# Substitutions in a nanobody against IalB

The starting design is a 120-residue nanobody modelled against strands and a loop of invasion protein IalB from Rhodospirillales.

Target: MNRMFSRALCLPLKPLGLALGLAAGLTAGSSLTATSALGDVERWSVVCGQSACLADYQAPGLQILIAPERGSRRLRAILRVSHQVGANAPIALQLDSGWTTSLRTSACNDLFCQAAVSLEATDQVLARFRRDLQGVAAYRVAEKTVVARFSLKGFSNALNQIQ

Starting design: EVQLVESGGGLVQPGGSLRLSCAASGFDIELYAMSWVRQAPGKGLEWIGRILLLGRTDYNPSLKSLVTISRDNSKNTLYLQMNSLRAEDTATYYCATINPDRPNRGLAYWGQGTTVTVSS

Predicted starting complex, target first:
């Protein structure tokens, strides 16, 4: 089915695995699936498996997953980017209010690298995600900076559904 | 290893202008909030402003009309343009950035500073 897409040479999606790698990444780490809505790209949605639901946002160059920390009600955001970034590499995160932080990729596989930020830590990060309208994530692939934009419209609604 | 090296300080007459530079190595300044801070003789630290992703700048309101922060990502260099300088602008000027491992702990990496003296 996905091979039948009219733009067969739209390769950035496949190297990042955003459409297929996001689904594979979810099923590889849990029973969750990203097949809940075709066309949910660039919007927040809820993806559920047998034991948990999470909030999911997909865009070119970026996936953001919101999930509880294991054994806790505390929330974290998991940012997934191109595997070409490598481990221990910076991801800059900035919201439209000017709040910013830096994350480091801690795990990579053939589909993506990922980094996490606690939403329940100091600095009221969760409140900022609920209040702000959009943000950017930026990272390096070779010598080029990739800037991935994301919206927070619908974030609070999706988050309320997974609590 | 993260290094920040300021330059461009010196003696300038009142009403003059000066551009300070901060050469960074060990990280890409495009991906980090970069700040300018100054310390006048016998005084505490005074935050001047910062530059963020996509060129957004935030300034100390009391200094906003006197300074402009910019950067050149290809040279990994941060700049501070200062205009209409007065004696009270005499200070050591530092560039600084966060520790990426502890981003919520404030400015952790600092340069040695460059001294600006405004005197007739």
């Amino acid at each position: 089915m996905n091979r039948m897409f009219s733009r067969a040479l739209c390769l950035p999606l496949k190297p990042l695995g955003l459409a297929l790698g996001l689904a594979a990444g979810l099923t590889a780490g849990s029973s969750l699936t990203a097949t809940s809505a075709l066309g949910d790209v660039e919007r927040w949605s809820v993806v559920c498996g047998q034991s948990a639901c999470l909030a999911d946002y997909q865009a070119p160059g970026l996936q953001i997953l919101i999930a509880p920390e294991r054994g806790s009600r505390r929330l974290r955001a998991i940012l997934r980017v191109s595997h070409q970034v490598g481990a221990n590499a910076p991801i800059a995160l900035q919201l439209d209010s000017g709040w910013t932080t830096s994350l480091r990729t801690s795990a990579c596989n053939d589909l993506f690298c990922q980094a996490a930020v606690s939403l329940e830590a100091t600095d009221q990060v969760l409140a900022r995600f609920r209040r702000d309208l959009q943000g950017v994530a930026a990272y390096r692939v070779a010598e080029k900076t990739v800037v991935a934009r994301f919206s927070l419209k619908g974030f609070s609604n999706a988050l309320n559904q997974i609590q | 290893e993260v290094q920040l090296v300021e330059s461009g300080g010196g003696l300038v007459q009142p009403g003059g202008s000066l551009r300070l530079s901060c050469a960074a190595s060990g990280f890409d300044i495009e991906l980090y909030a970069m700040s300018w801070v100054r310390q006048a003789p016998g005084k505490g630290l005074e935050w001047i402003g910062r530059i963020l992703l996509l060129g957004r700048t935030d300034y100390n309101p009391s200094l906003k009309s006197l300074v402009t922060i910019s950067r050149d990502n290809s040279k990994n260099t941060l700049y501070l343009q200062m205009n209409s300088l007065r004696a009270e602008d005499t200070a050591t000027y530092y560039c600084a950035t966060i520790n990426p491992d502890r981003p919520n702990r404030g400015l952790a990496y600092w340069g040695q500073g460059t001294t600006v003296t405004v005197s007739s």

Numbering runs sequentially along each chain, without an antibody scheme. In the binder's CDR1, Leu31 rests on target Pro90, Ala92, Ala138 and Arg140. CDR2 lays three leucines around target Gln94 and Val147, while CDR3 reaches target Arg104.

All structures and binding outcomes are computed, with no experiment behind them. Each variant modifies the working design, the best so far; substituted residues are always the binder's.

## Aspartate 28 to glutamate, tyrosine 32 to leucine

Asp28 forms a salt bridge with target Arg140, and Tyr32 touches target Ser102. How does binding strength respond?

Prediction: It falls sharply. No reliable pose emerges, leaving the cause open.

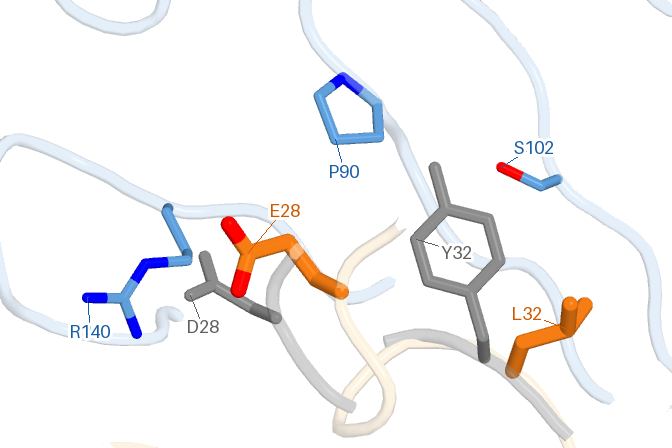
Glu28 and Leu32 near target Pro90, Ser102 and Arg140, with old side chains gray, new ones orange and target residues blue. Here and below, any dashes link polar atoms that lie close in one sampled model; the text goes by what most predictions agree on, which may be fewer bonds.

## Tyrosine 32 to leucine, leucine 54 to phenylalanine

Tyr32 meets target Ser102, and Leu54 lies against target Val147. What verdict would you give?

Prediction: Strongly unfavourable, with the binder's placement uncertain. Phenylalanine may be too bulky here, but either substitution could be responsible.

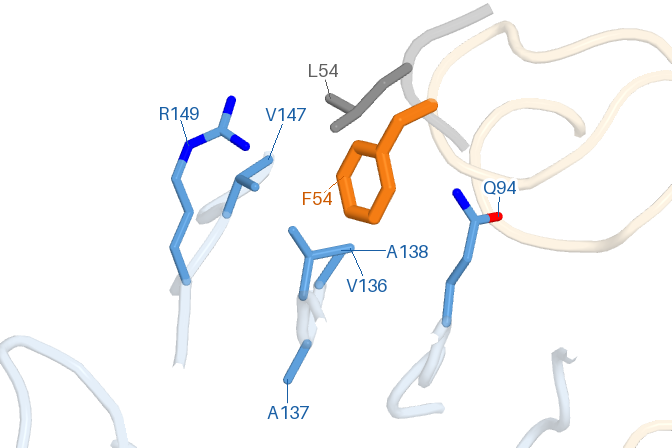
Leucine 54 to phenylalanine, overlaid on the earlier pose near target Val147.

## Leucine 31 to tryptophan, aspartate 101 to glutamine

Leu31 covers the patch around target Ala92, and Asp101 pairs with target Arg104. Is the interaction likely to be reinforced?

Prediction: No, it is badly undermined, and no dependable pose remains. An oversized ring or a lost charge pair might contribute.

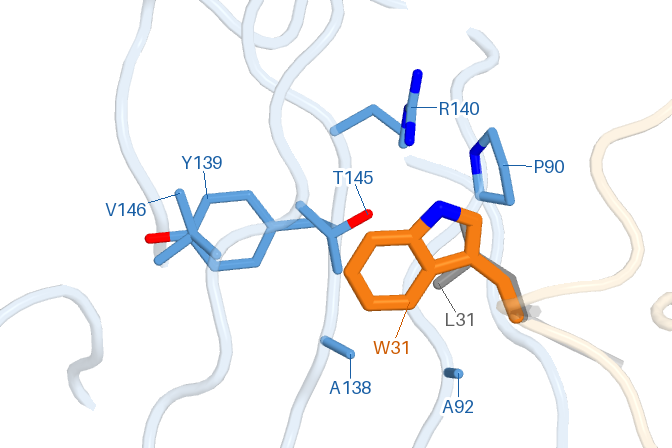
Leucine 31 to tryptophan, overlaid on the earlier pose near target Pro90 and Ala138.

## Leucine 31 to phenylalanine, arginine 50 to lysine

Leu31 fills that same patch, while Arg50 hydrogen-bonds to the backbone of target Gly98. Does the hold strengthen?

Prediction: No, it stays roughly level. Phe31 adds target Tyr139 and Thr145 and a backbone hydrogen bond to target Ser102, but Lys50 loses steady contact. Gain and loss may cancel, and neither substitution is kept.

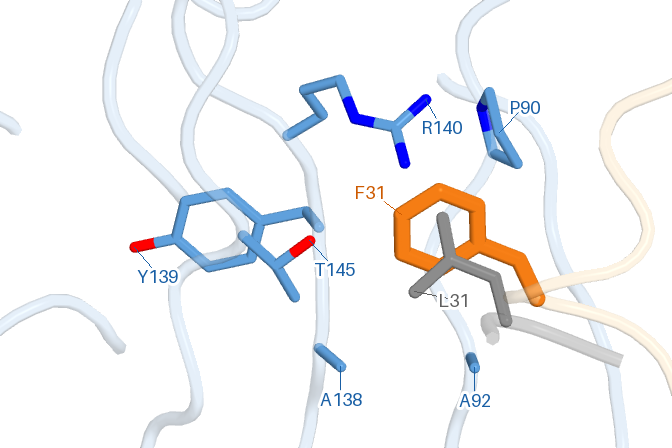
Leucine 31 to phenylalanine near target Pro90, Tyr139 and Thr145.

## Tyrosine 32 to lysine, leucine 53 to valine

Tyr32 touches target Ser102; Leu53 nestles against target Ala92, Gln94 and Ala138. Is recognition compromised?

Prediction: No, it is about the same. Lys32 grazes target Ser102, and Val53 retains only the backbone hydrogen bond to target Gln94. Binder Leu54 gains target Val136, perhaps compensating. The start remains the working design.

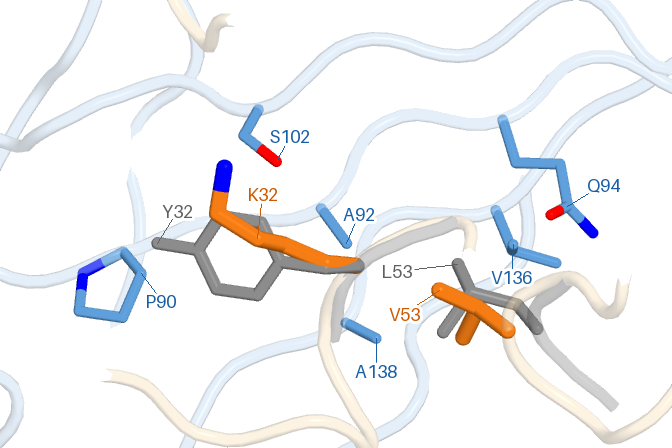
Lys32 and Val53 substitutions near target Gln94 and Ser102.

## Glutamate 30 to histidine, aspartate 101 to glutamine

Glu30 hydrogen-bonds to target Thr145, and Asp101 bridges to target Arg104. What happens to binding strength?

Prediction: It drops steeply, without a credible pose. Altering two polar anchors together may be too costly.

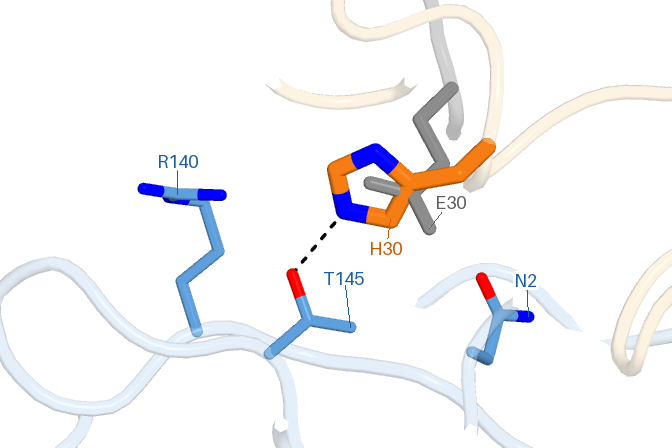
Glutamate 30 to histidine near target Arg140 and Thr145.

## Leucine 53 to tyrosine, aspartate 101 to glutamate

Leu53 sits over target Ala92 and Ala138, and Asp101 faces target Arg104. How would you judge this pair?

Prediction: Very unfavourable, and the complex is poorly defined. Charge is preserved, so extra size at either position is a plausible cause.

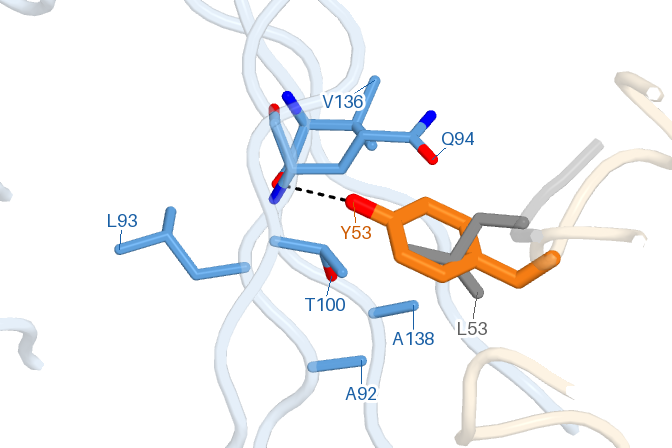
Leucine 53 to tyrosine near target Ala92, Gln94 and Ala138.

## Asparagine 104 to glycine, arginine 105 to proline

Binder Asn104 brushes target Thr122 and Asp123, while Arg105 has no steady partner. Is reinforcement likely?

Prediction: Yes, and this becomes the working design. The new residues hardly touch the target, but their neighbours engage: Ile98 meets target Thr101, Pro103 meets target Leu103, and the Pro100 backbone hydrogen-bonds to target Ser102. Glycine's freedom and proline's rigidity may together shape a better-fitting CDR3.

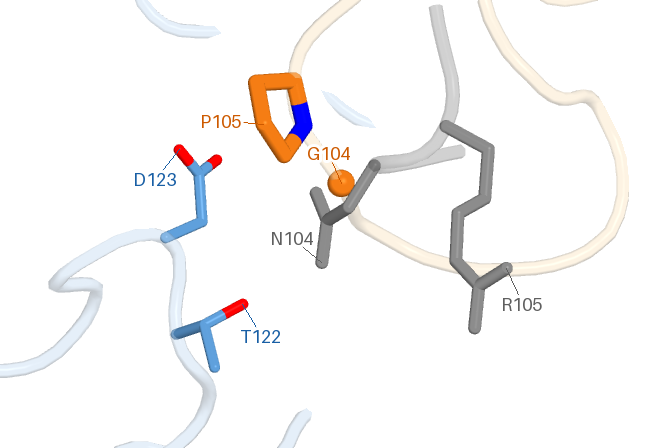
Gly104 and Pro105 substitutions near target Thr122 and Asp123.

## Leucine 54 to isoleucine, proline 105 to arginine

Leu54 contacts target Val147, and Pro105 skims target Asp123. Does the binder hold more tightly?

Prediction: No, binding gets much weaker. Ile54 still reaches target Val147, but Arg105 finds no partner, Ile98 and Pro100 lose their new contacts, and Leu53 leaves target Ala138. This is consistent with proline organising CDR3, though isoleucine may also matter.

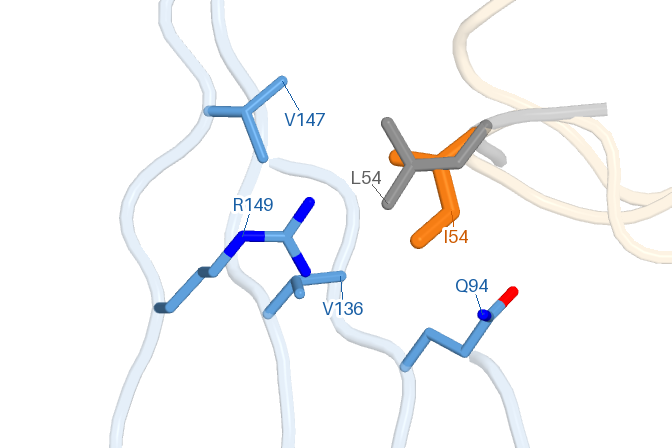
Leucine 54 to isoleucine near target Val136 and Val147.

## Tyrosine 32 to valine, alanine 108 to aspartate

Tyr32 leans on target Ser102, while Ala108 makes no lasting contact. Does recognition suffer?

Prediction: Yes, it is compromised. Neither new residue engages the target steadily, and the contacts cannot apportion the loss.

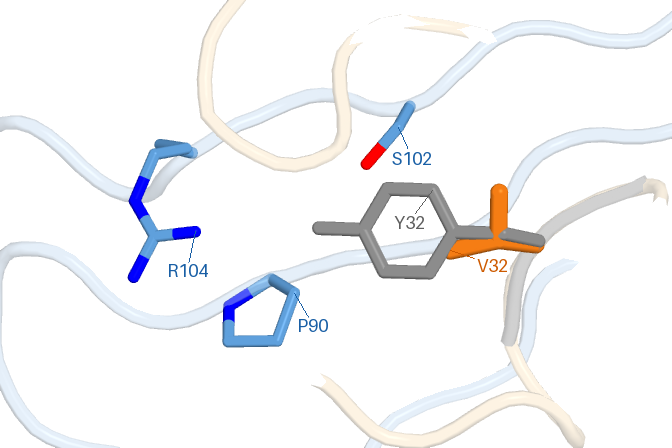
Tyrosine 32 to valine near target Pro90, Ser102 and Arg104.

## Leucine 53 to isoleucine, proline 103 to lysine

Leu53 lies beside target Gln94, and binder Pro103 rests on target Leu103 and Val117. What is the impact on binding?

Prediction: It decreases greatly, leaving no trustworthy pose. Charged lysine may suit that hydrophobic patch poorly, although its effect is not isolated.

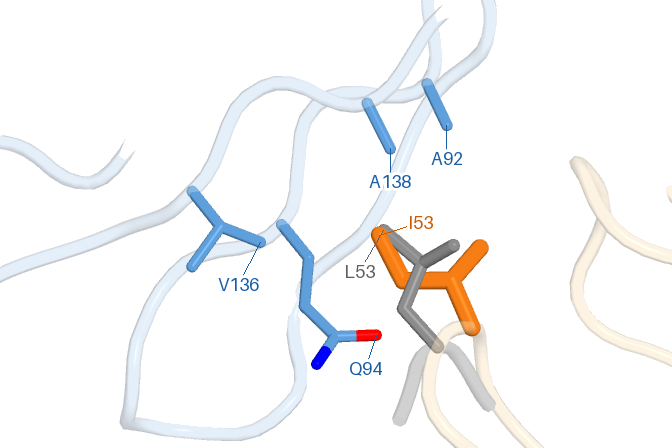
Leucine 53 to isoleucine near target Ala92, Gln94 and Ala138.

## Leucine 53 to valine, arginine 56 to methionine

Leu53 covers target Ala92, Gln94 and Ala138; Arg56 hydrogen-bonds to the backbone of target Asp96 and Ser97. What is your verdict?

Prediction: Unfavourable; binding goes down. Val53 keeps just its backbone bond, and Met56 only grazes target Gln94. Valine was tolerated in an earlier pairing, so losing arginine's hydrogen bonds seems the likelier cause.

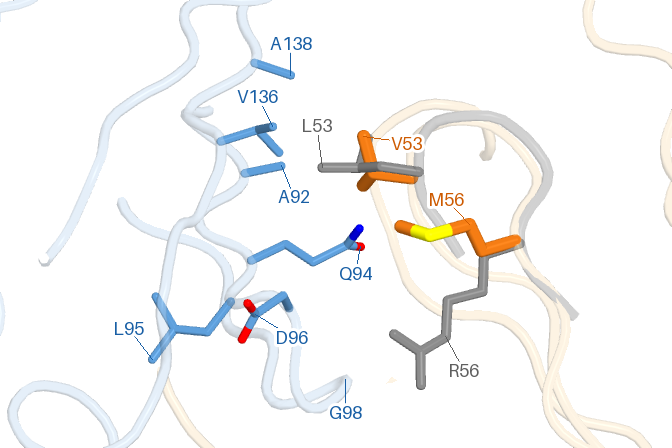
Val53 and Met56 substitutions near target Gln94 and Asp96.

## Arginine 56 to leucine, aspartate 101 to phenylalanine

Arg56 grips the target's Asp96–Ser97 loop, and Asp101 pairs with target Arg104. Is the interaction likely to gain?

Prediction: No, it is severely undermined, with no settled pose. Neither hydrophobic side chain can hydrogen-bond, which may explain this.

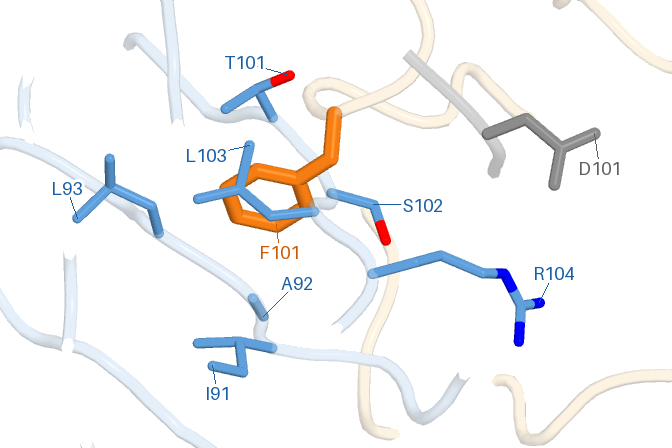
Aspartate 101 to phenylalanine, overlaid on the earlier pose near target Arg104.

## Leucine 53 to serine, aspartate 101 to tyrosine

Leu53 contacts target Ala92 and Ala138, and Asp101 meets target Arg104. Does the grip tighten?

Prediction: No, it becomes far weaker, and the binder cannot be placed reliably. Serine probably sacrifices packing, while tyrosine may crowd its site.

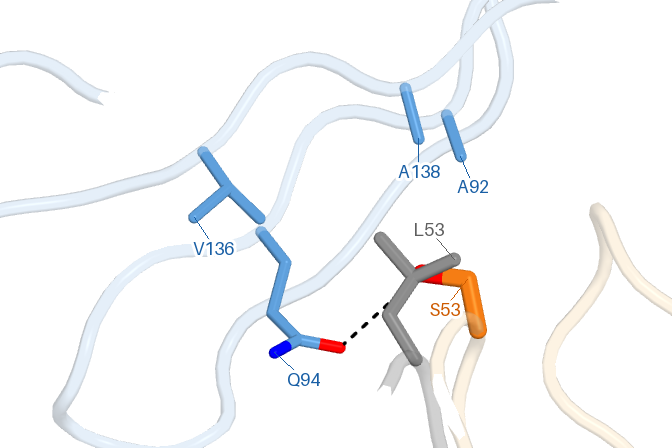
Leucine 53 to serine near target Ala92, Gln94 and Ala138.

## Tyrosine 32 to valine, aspartate 101 to asparagine

Tyr32 touches target Ser102, and Asp101 makes its salt bridge to target Arg104. Is recognition compromised?

Prediction: No, it improves greatly, and both substitutions join the working design. Asn101 hydrogen-bonds to target Arg104 and lies against it. Val32 only brushes target Ser102, and Pro100 loses its backbone bond. Since Val32 appeared in a poorer variant, asparagine is the likelier contributor, perhaps because a short neutral amide is easier to bury than a charge.

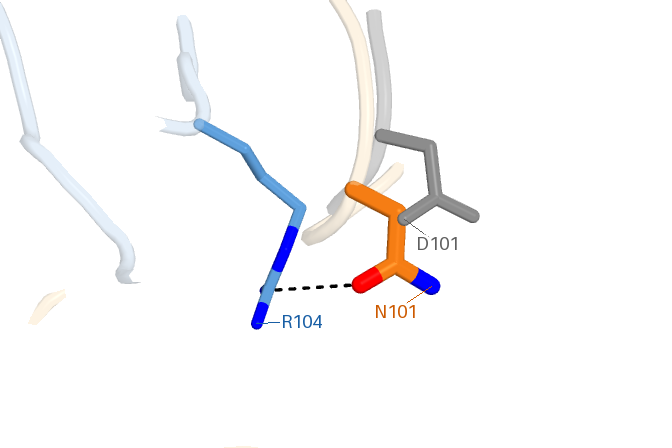
Aspartate 101 to asparagine beside target Arg104.

## Leucine 54 to arginine, asparagine 101 to serine

Leu54 rests on target Val147, and Asn101 holds target Arg104. How does binding strength change?

Prediction: It falls sharply, and the pose shifts. Arg54 approaches target Arg149, suggesting repulsion, while Ser101 seems too short to hold target Arg104.

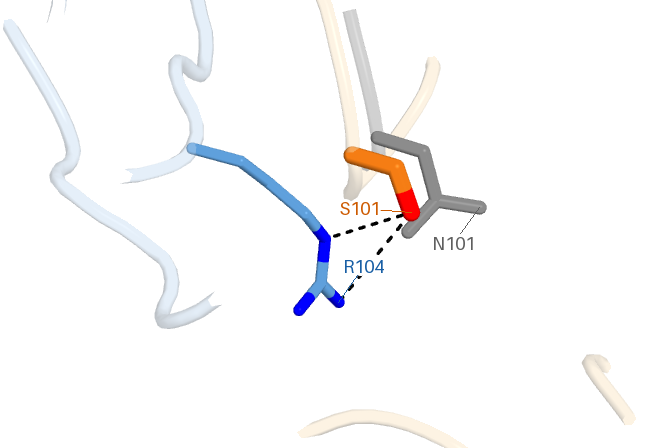
Asparagine 101 to serine beside target Arg104.

## Leucine 54 to phenylalanine, proline 103 to leucine

Leu54 meets target Val147, and binder Pro103 covers target Leu103 and Val117. What verdict fits?

Prediction: Strongly unfavourable, with no convincing pose. Both positions stay hydrophobic, so side-chain size or loop shape probably matters.

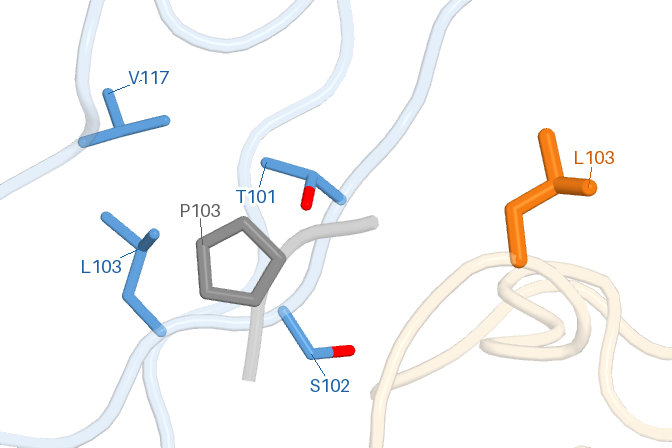
Proline 103 to leucine, overlaid on the earlier pose near target Leu103 and Val117.

## What this target wants

The best design carries Val32, Asn101, Gly104 and Pro105. It is predicted to bind far better than the start, with a confidently modelled interface.

Final design: EVQLVESGGGLVQPGGSLRLSCAASGFDIELVAMSWVRQAPGKGLEWIGRILLLGRTDYNPSLKSLVTISRDNSKNTLYLQMNSLRAEDTATYYCATINPNRPGPGLAYWGQGTTVTVSS

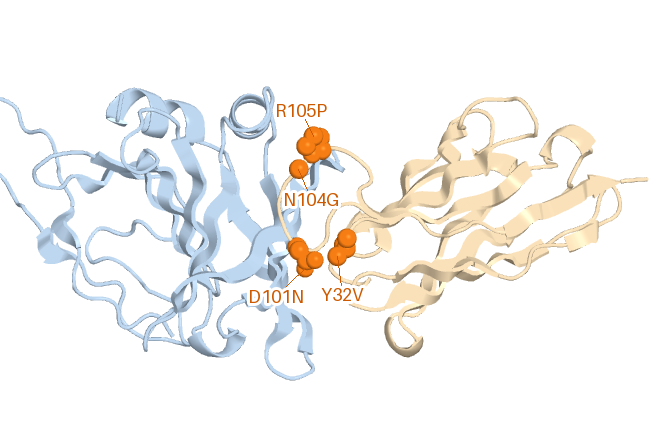
The final complex, with the target pale blue, the binder pale orange and side chains differing from the start as orange spheres.

The predictions favour medium-sized hydrophobic side chains on the target's strands: binder Leu31 and Leu53 over target Ala92 and Ala138, Leu52 against target Gln94, and Leu54 on target Val147. Around these, they favour acidic Asp28 and Glu30 near target Arg140, with Arg50 and Arg56 donating hydrogen bonds to the target backbone from Asp96 to Gly98.

In CDR3, they favour a short amide at 101 facing target Arg104, Ile98 against target Thr100 and Thr101, and Pro103 on target Leu103 and Val117, apparently supported by Gly104 and Pro105.

They disfavour variants with larger residues at 101, phenylalanine or arginine at 54, hydrophobic replacements for Arg56, or loss of Pro103 or Pro105. Because every variant pairs two substitutions, each single-position preference remains an inference.